The target was protein-N(Pi)-phosphohistidine--sugar phosphotransferase from Selenomonas.

Target sequence: MKYSVTFTAIGNFALDLLKNRRSLIIFDKDVHYSYEDVVVSHTKGALNADICAGDRLTIAERTYTVSGVGADANVNLRESGHVTLHFVEEGSEAIVQPGEILLVGSGLPRVMVGDTLTIA

Starting minibinder sequence: PSRPDRLRQLVREHERKMREGKFGEAARVLREIVAHFRHVVKNSKSPDERAAMLDVFHEWVQSVLRNN

Co-folded model of the target and the binder:
Amino acid sequence: MKYSVTFTAIGNFALDLLKNRRSLIIFDKDVHYSYEDVVVSHTKGALNADICAGDRLTIAERTYTVSGVGADANVNLRESGHVTLHFVEEGSEAIVQPGEILLVGSGLPRVMVGDTLTIA
Amino acid sequence: PSRPDRLRQLVREHERKMREGKFGEAARVLREIVAHFRHVVKNSKSPDERAAMLDVFHEWVQSVLRNN
């Protein structure tokens, strides 16, 4: 288990962003009012090892494979639980951005307060 | 300008005020960014307009969080 956290708050438009842009922004700090609407807050977690391609990420009942890890993703995840999860189809040519983790899998996750996110 | 274009203009103005060290003015522009985003996404009857607002706001939030 590299990382394990629980969702505590869901921005009013975070699920709209997930549906429209397949992106989920997560953060463990108090979310500033200016961007709270598109962020999903979670509990603090320890990053026990760096996230790498091939790792498995589970949100609630869905598991995804990490296909790319941005240059800043591990530092941001360790310091503030901050990362953008970008959900792509298998064979996607998407280029990972510095603060992103690319995830391959079927469909988009359920995201509710109390759901868990784990990475192994 | 379109409402998504106005959001882009506000984002650029906020960035400029921050670079100039005008933090009081930047804070005012920031509140205007959020108010404009919330109003348009909540009230627009255009799926394309709502999607464009989400694109602009998302890109801006990514930039803000990247620079922390």

All structures and effects on binding described here were computed, and none was tested by experiment.

## Design 1: R38→P

In the starting binder, R38 on helix 2 formed salt bridges with the target's E36 and D37. Its replacement with proline was predicted to diminish binding. The variant could not be placed on the target with confidence. Proline has no positive charge and lacks the backbone NH that a helix uses for hydrogen bonding, so either loss could have been responsible.

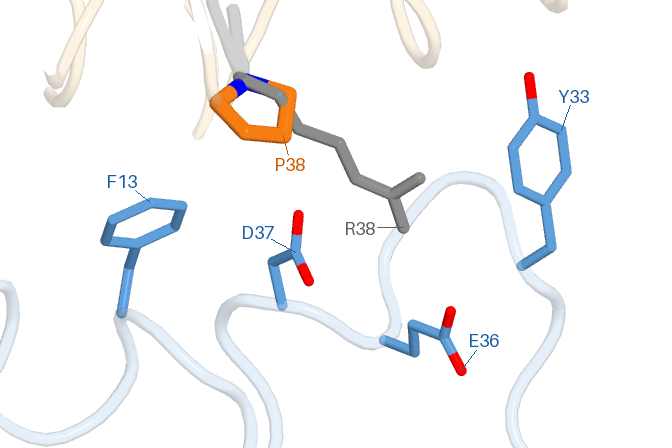
R38→P laid onto the earlier design's pose, with the old side chain in gray, the new one in orange and target residues F13, Y33, E36 and D37 in blue. Here and below, any dashes link polar atoms that lie close in one sampled model; some don't hold up in repeat predictions, and the text doesn't count them.

## Design 2: V64→L

V64→L lengthened a side chain on binder helix 3 that rested against the target's Y35. This design ranked lower than the start, and no reliable bound arrangement emerged. Since both residues are hydrophobic, shape was the likelier problem: leucine branches farther from the backbone and may have fitted poorly beside the tyrosine ring.

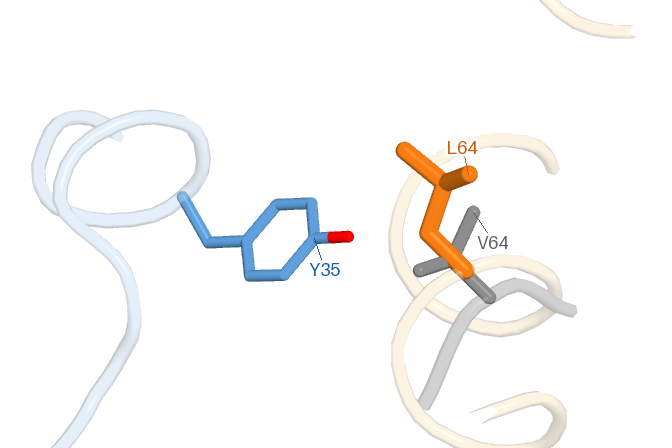
V64→L beside the target's Y35.

## Design 3: F37→H

The binder's F37, on helix 2, packed against target residues F13 and V38. With histidine in its place, the design came out behind the start in the prediction. Its position on the target was uncertain, but a smaller, more polar ring was plausibly a poor partner for those two nonpolar side chains.

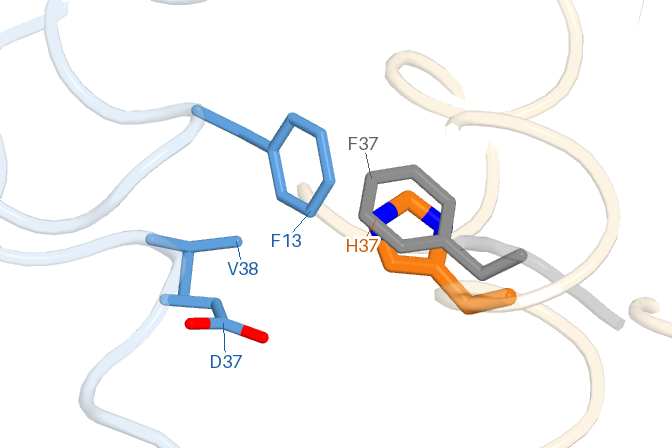
F37→H with target residues F13, D37 and V38.

## Design 4: L30→E

L30→E put a negative charge on binder helix 2, where leucine had touched the target's S34. The predicted effect was strongly positive, and this became the best design so far.

E30 still lay against S34, and the contact changes appeared on helix 3. The backbone of binder A51 gained a hydrogen bond to target N20, while binder H58 and E59 gained a hydrogen bond and a salt bridge, respectively, to target R21. Binder Q62 stopped packing against target T84. Glutamate may have suited the polar surroundings of the serine and let the whole binder settle differently, although its own contacts did not explain so large a gain.

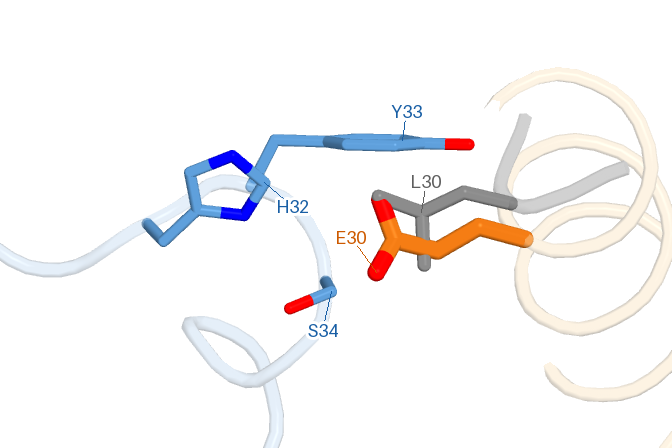
L30→E near the target's H32, Y33 and S34.

## Design 5: R38→K

With E30 carried forward, lysine replaced binder R38, which paired with the target's E36 and D37 and also packed against D37. The design ranked lower than the best design so far. K38 kept only the salt bridge to D37. Arginine's broad guanidinium group can span neighboring carboxylates, which lysine's compact ammonium group apparently could not do here.

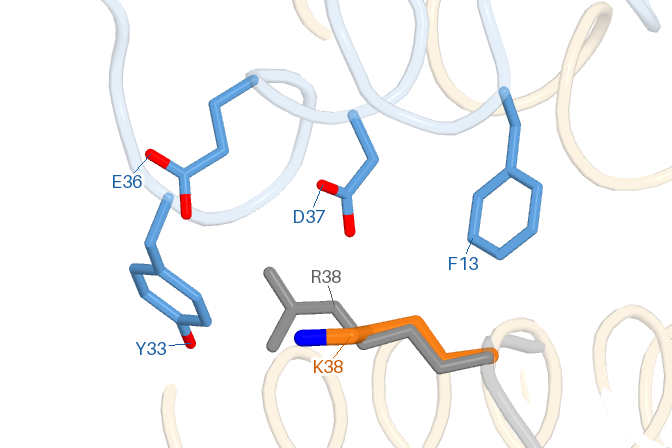
R38→K with target residues F13, Y33, E36 and D37.

## Design 6: F37→L

F37→L exchanged the binder ring that lay against target F13 and V38 for an aliphatic side chain. This was predicted to diminish binding sharply.

L37 made no consistent contact with the target. Binder R38 and W60 gained hydrogen bonds to the target backbone at Y33 and S34, but binder A51 lost its bond to target N20, and H58 lost both its packing on target L17 and its bond to R21. Together with the histidine result, this suggested that position 37 needed a side chain both large and nonpolar.

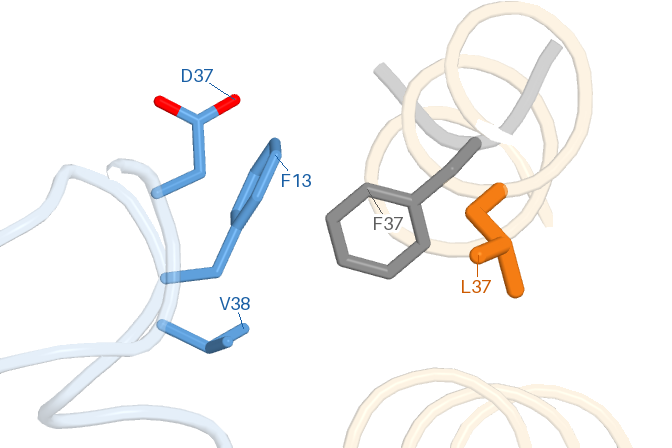
F37→L beside the target's F13, D37 and V38.

## Design 7: V61→L

Leucine was next placed at binder V61, a helix 3 residue that touched the target's Y35 and V38. The design came out far behind in the prediction.

L61 reached only Y35. The hydrogen bonds from binder A51 and H58 to target N20 and R21 disappeared, and binder R38 traded packing on target D37 for a hydrogen bond to the backbone of Y33. The longer side chain probably did not fit the space valine had filled and shifted the helix.

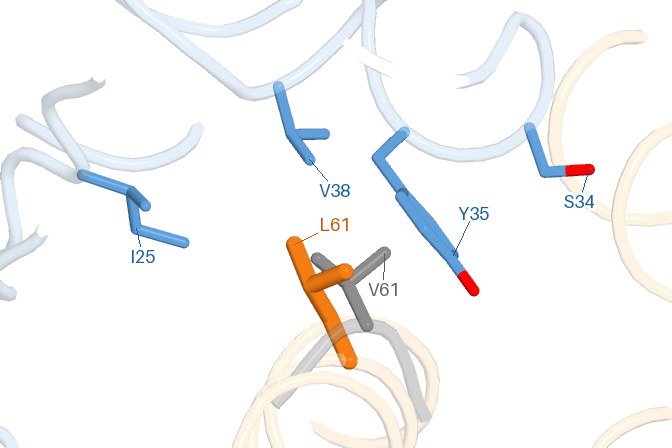
V61→L among target residues I25, S34, Y35 and V38.

## Design 8: R38→N

R38→N put a short, neutral amide where the binder's arginine had bridged target E36 and D37. The predicted effect was strongly negative, and the model found no dependable way to seat the binder. Asparagine offers neither the charge nor the reach of arginine, which may explain why it fared worse than lysine.

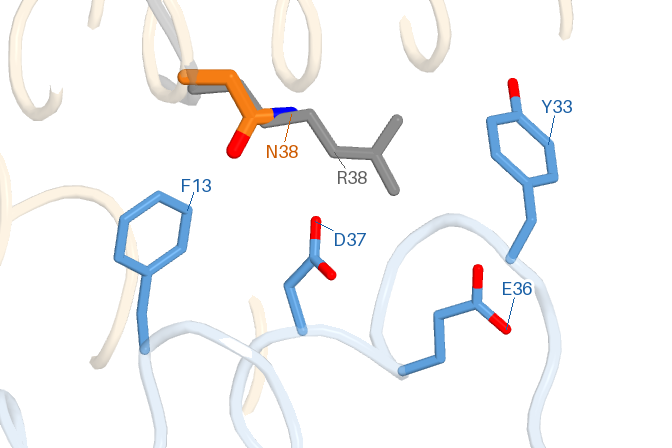
R38→N near the target's F13, Y33, E36 and D37.

## Design 9: H58→F

On binder helix 3, H58 packed against the target's L17 and R21 and hydrogen bonded to R21. Replacing it with phenylalanine was predicted to boost binding, so F58 joined E30 in the best design so far.

The new ring gave up the hydrogen bond but still touched L17 and R21, and it also reached S23, I25 and T84 on the target's strands. Fuller packing in this partly hydrophobic site seemed to outweigh the lost polar interaction.

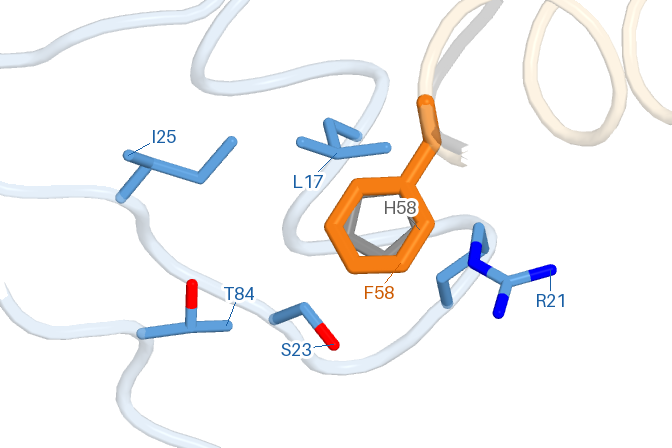
H58→F with target residues L17, R21, S23, I25 and T84.

## Design 10: L54→N

The binder's L54, on helix 3, lay against D16 and N20 of a target helix. The design with asparagine there ranked far lower. N54 only grazed target F13, while binder F58 lost contact with target S23 and binder Q62 lost its hydrogen bond to target T84. Although its partners were polar, leucine probably supplied useful packing against their carbon atoms and steadied the rest of helix 3.

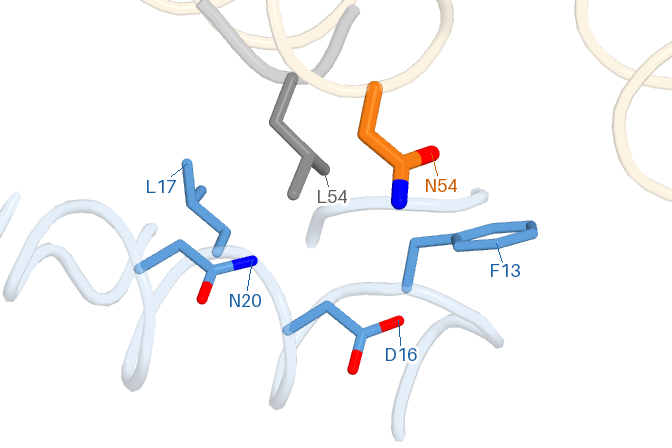
L54→N among the target's F13, D16, L17 and N20.

## Design 11: R38→K

R38→K was tried again with F58 present. Here the binder's arginine packed against target Y33 and D37 and formed salt bridges with E36 and D37. Lysine again came out behind in the prediction. It touched target F13 and D37 but formed a salt bridge only with D37, supporting the inference that engaging both acids mattered.

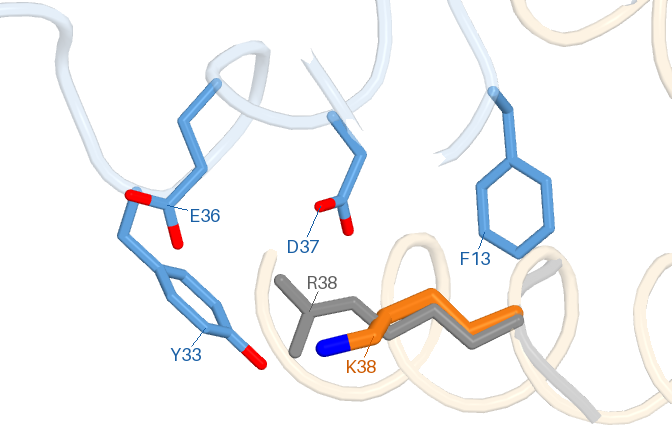
R38→K beside target residues F13, Y33, E36 and D37.

## Design 12: V41→M

V41→M introduced a longer, flexible side chain on binder helix 2, where valine had contacted the target's F13. The design ranked higher and became the best design so far, now carrying E30, M41 and F58.

M41 kept the F13 contact and extended to target D16, and binder L54 gained packing against target L17. The unbranched methionine likely filled space that valine could not reach, tightening the fit nearby.

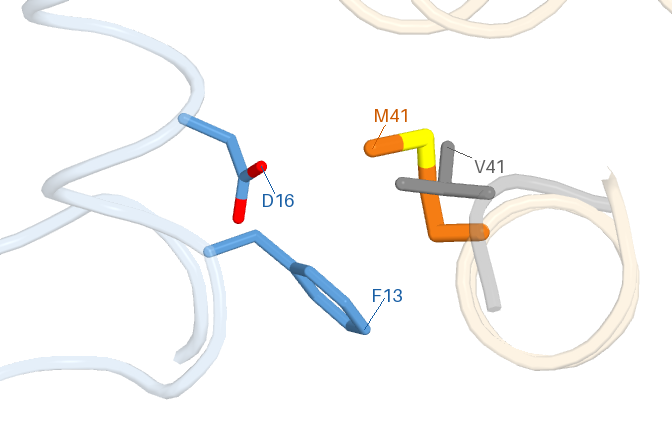
V41→M with the target's F13 and D16.

## Design 13: E59→Q

Binder E59, on helix 3, formed a salt bridge with target R21. Changing it to glutamine left the ranking about the same, and the replacement was not kept. Q59 made only marginal contact with R21. The salt bridge apparently contributed little, perhaps because exposed charges are already well solvated by water.

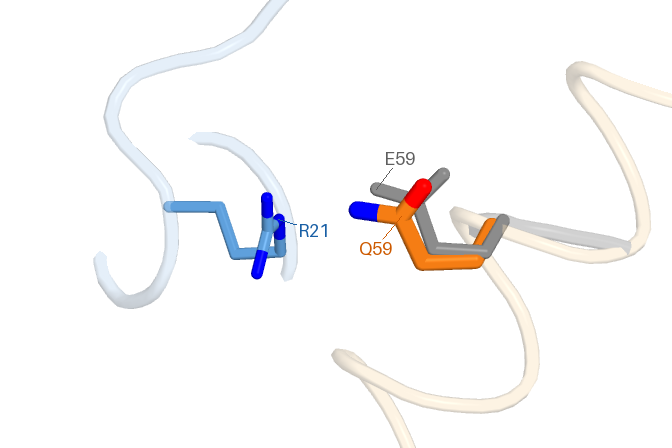
E59→Q beside the target's R21.

## Design 14: D55→L

D55→L removed the other helix 3 acid that paired with target R21, one that also packed against it. The predicted effect was neutral, so D55 stayed.

L55 still packed against R21, but the salt bridges from binder positions 55 and 59 both vanished, as did F58's contact with that arginine. A hydrogen bond that binder E30 had by then formed with target Y33 was also lost. Nonpolar contact from leucine may have compensated, or these interactions may have been worth little.

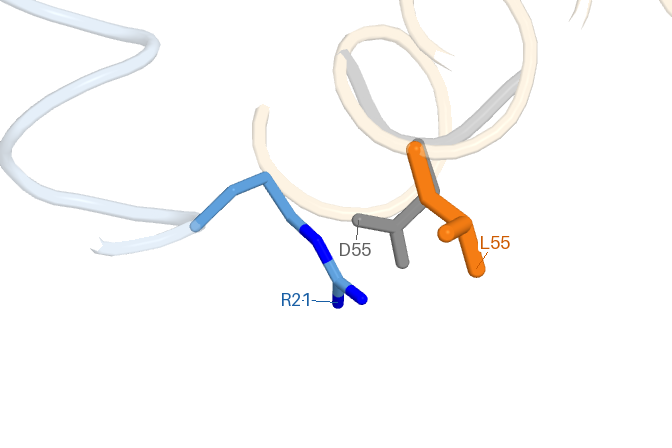
D55→L next to target residue R21.

## Design 15: L54→R

Arginine replaced binder L54, which now packed against the target's D16, L17 and N20. The replacement was predicted to diminish binding.

R54 touched only D16 and formed no salt bridge with it. Binder F58 gained contacts with target F13 and D16, and the backbone of binder D55 bonded to target R21. On helix 2, however, E30 lost its hydrogen bond to target Y33 and its packing on S34, and F37 left target V38. As with asparagine, a polar side chain seemed unable to reproduce leucine's fit.

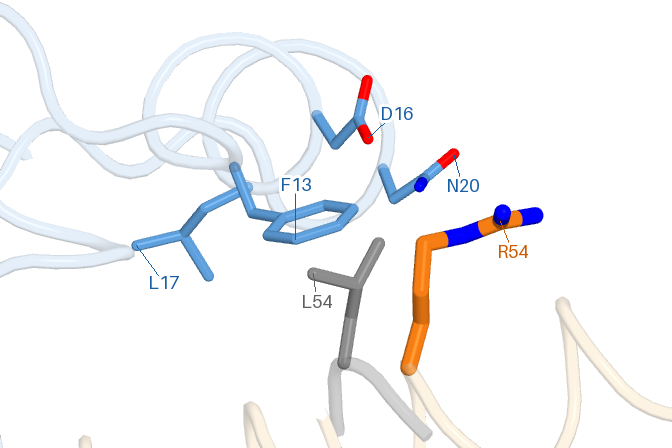
L54→R with target residues F13, D16, L17 and N20.

## Design 16: K42→R

K42→R preserved the charge at a binder helix 2 position that only brushed the target's F13. The design came out level in the prediction and was set aside. R42 had the same glancing contact, suggesting that this position lay too far toward the rim for the exchange to matter.

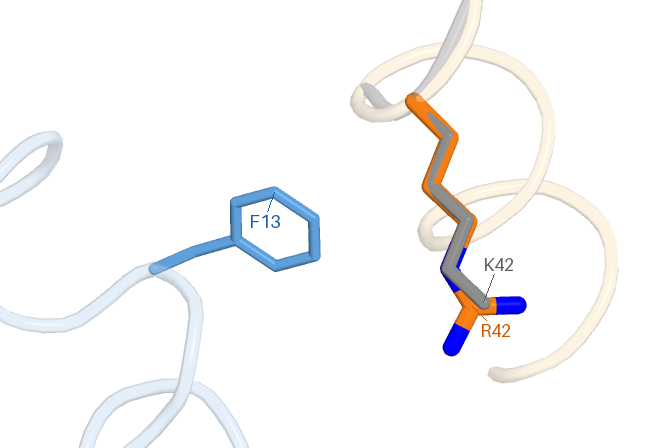
K42→R near the target's F13.

## Design 17: V64→I

Binder V64, still resting on target Y35, was changed to isoleucine. Predicted binding was essentially unchanged, and valine was retained. I64 kept the Y35 contact, though binder E30 lost its hydrogen bond to target Y33. Isoleucine shares valine's branching next to the backbone, which might explain why it was tolerated when leucine was not, but the two were tried in different backgrounds.

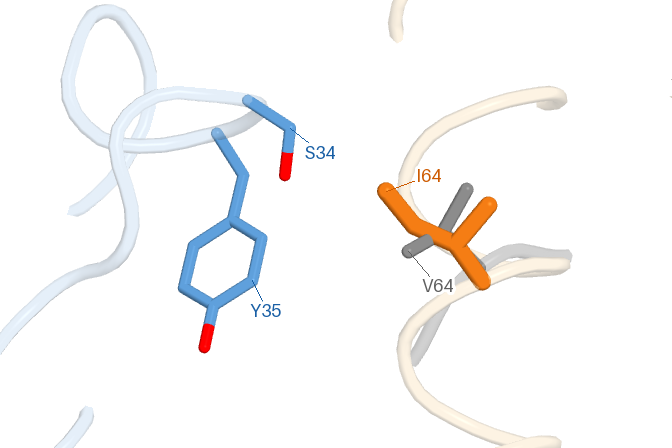
V64→I beside target residues S34 and Y35.

## Design 18: R50→K

R50 on binder helix 3 formed a salt bridge with the target's D16. With lysine there, the design ranked about the same and was not carried forward. K50 had no persistent target contact, and the bond between binder E30 and target Y33 again disappeared. Neither interaction appeared essential, in contrast to the salt bridges of binder R38.

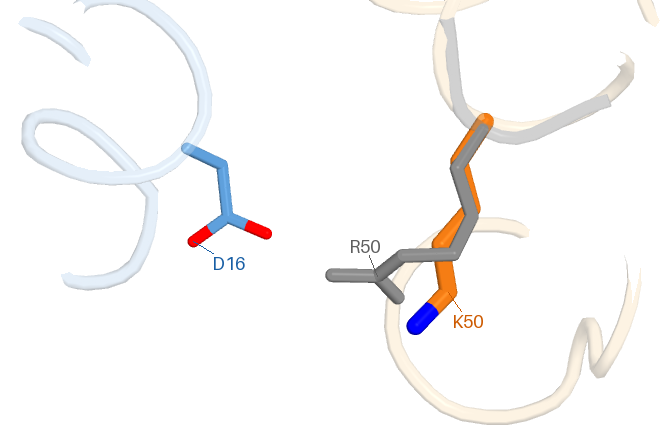
R50→K with the target's D16.

## Design 19: N68→S

N68→S shortened the binder's C-terminal side chain, which sat in a loop and scarcely reached target Y35. The prediction showed no appreciable change, so N68 remained. S68 made no lasting contact with the target, as would be expected of a chain end contributing little to the interface.

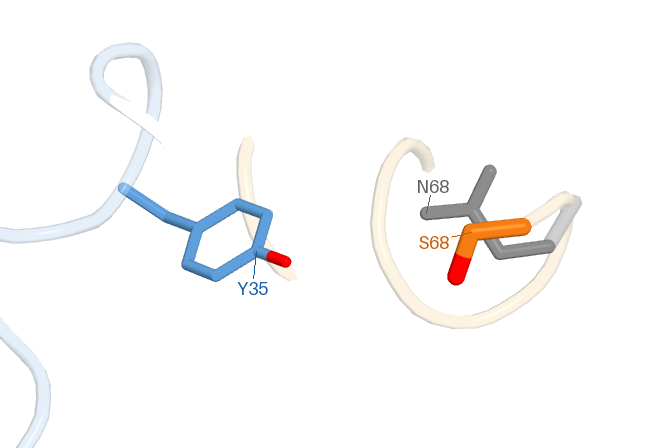
N68→S near target residue Y35.

## The best design and what the predictions favored

Design 12 was the best overall. It combined L30→E, H58→F and V41→M and ranked far higher than the start.

Final sequence: PSRPDRLRQLVREHERKMREGKFGEAARVEREIVAHFRHVMKNSKSPDERAAMLDVFFEWVQSVLRNN

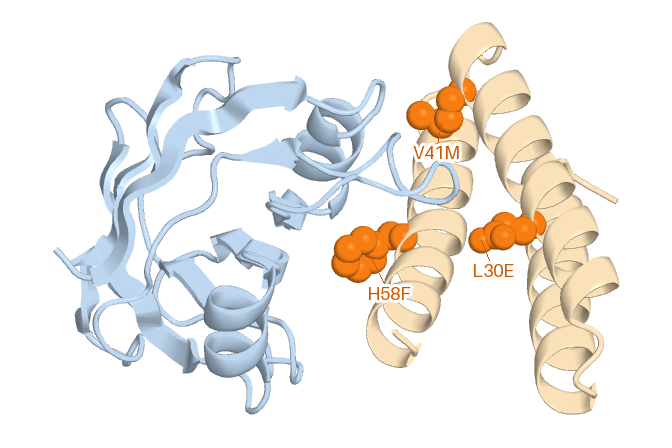
The final complex, with the target in pale blue, the binder in pale orange and the side chains that differ from the start as orange spheres.

The predictions favored a closely fitted hydrophobic face across binder helices 2 and 3. It called for phenylalanine at 37 against target F13 and V38, and another at 58 reaching from target L17 to I25 and T84. Methionine at 41 suited target F13 and D16, and leucine at 54 suited target D16, L17 and N20. Against target Y35, β-branched residues did best: valine at 61, and valine or isoleucine at 64.

Among the binder's polar positions, the predictions favored arginine at 38, spanning target E36 and D37, and glutamate over leucine at 30, beside target Y33 and S34. Binder positions 42, 50, 55, 59 and 68 each tolerated the one replacement tried, even where it removed a salt bridge. The changes to avoid, by these predictions, were lysine, asparagine or proline at 38, a smaller or more polar residue at 37, a polar or charged one at 54, and leucine at 61 or 64.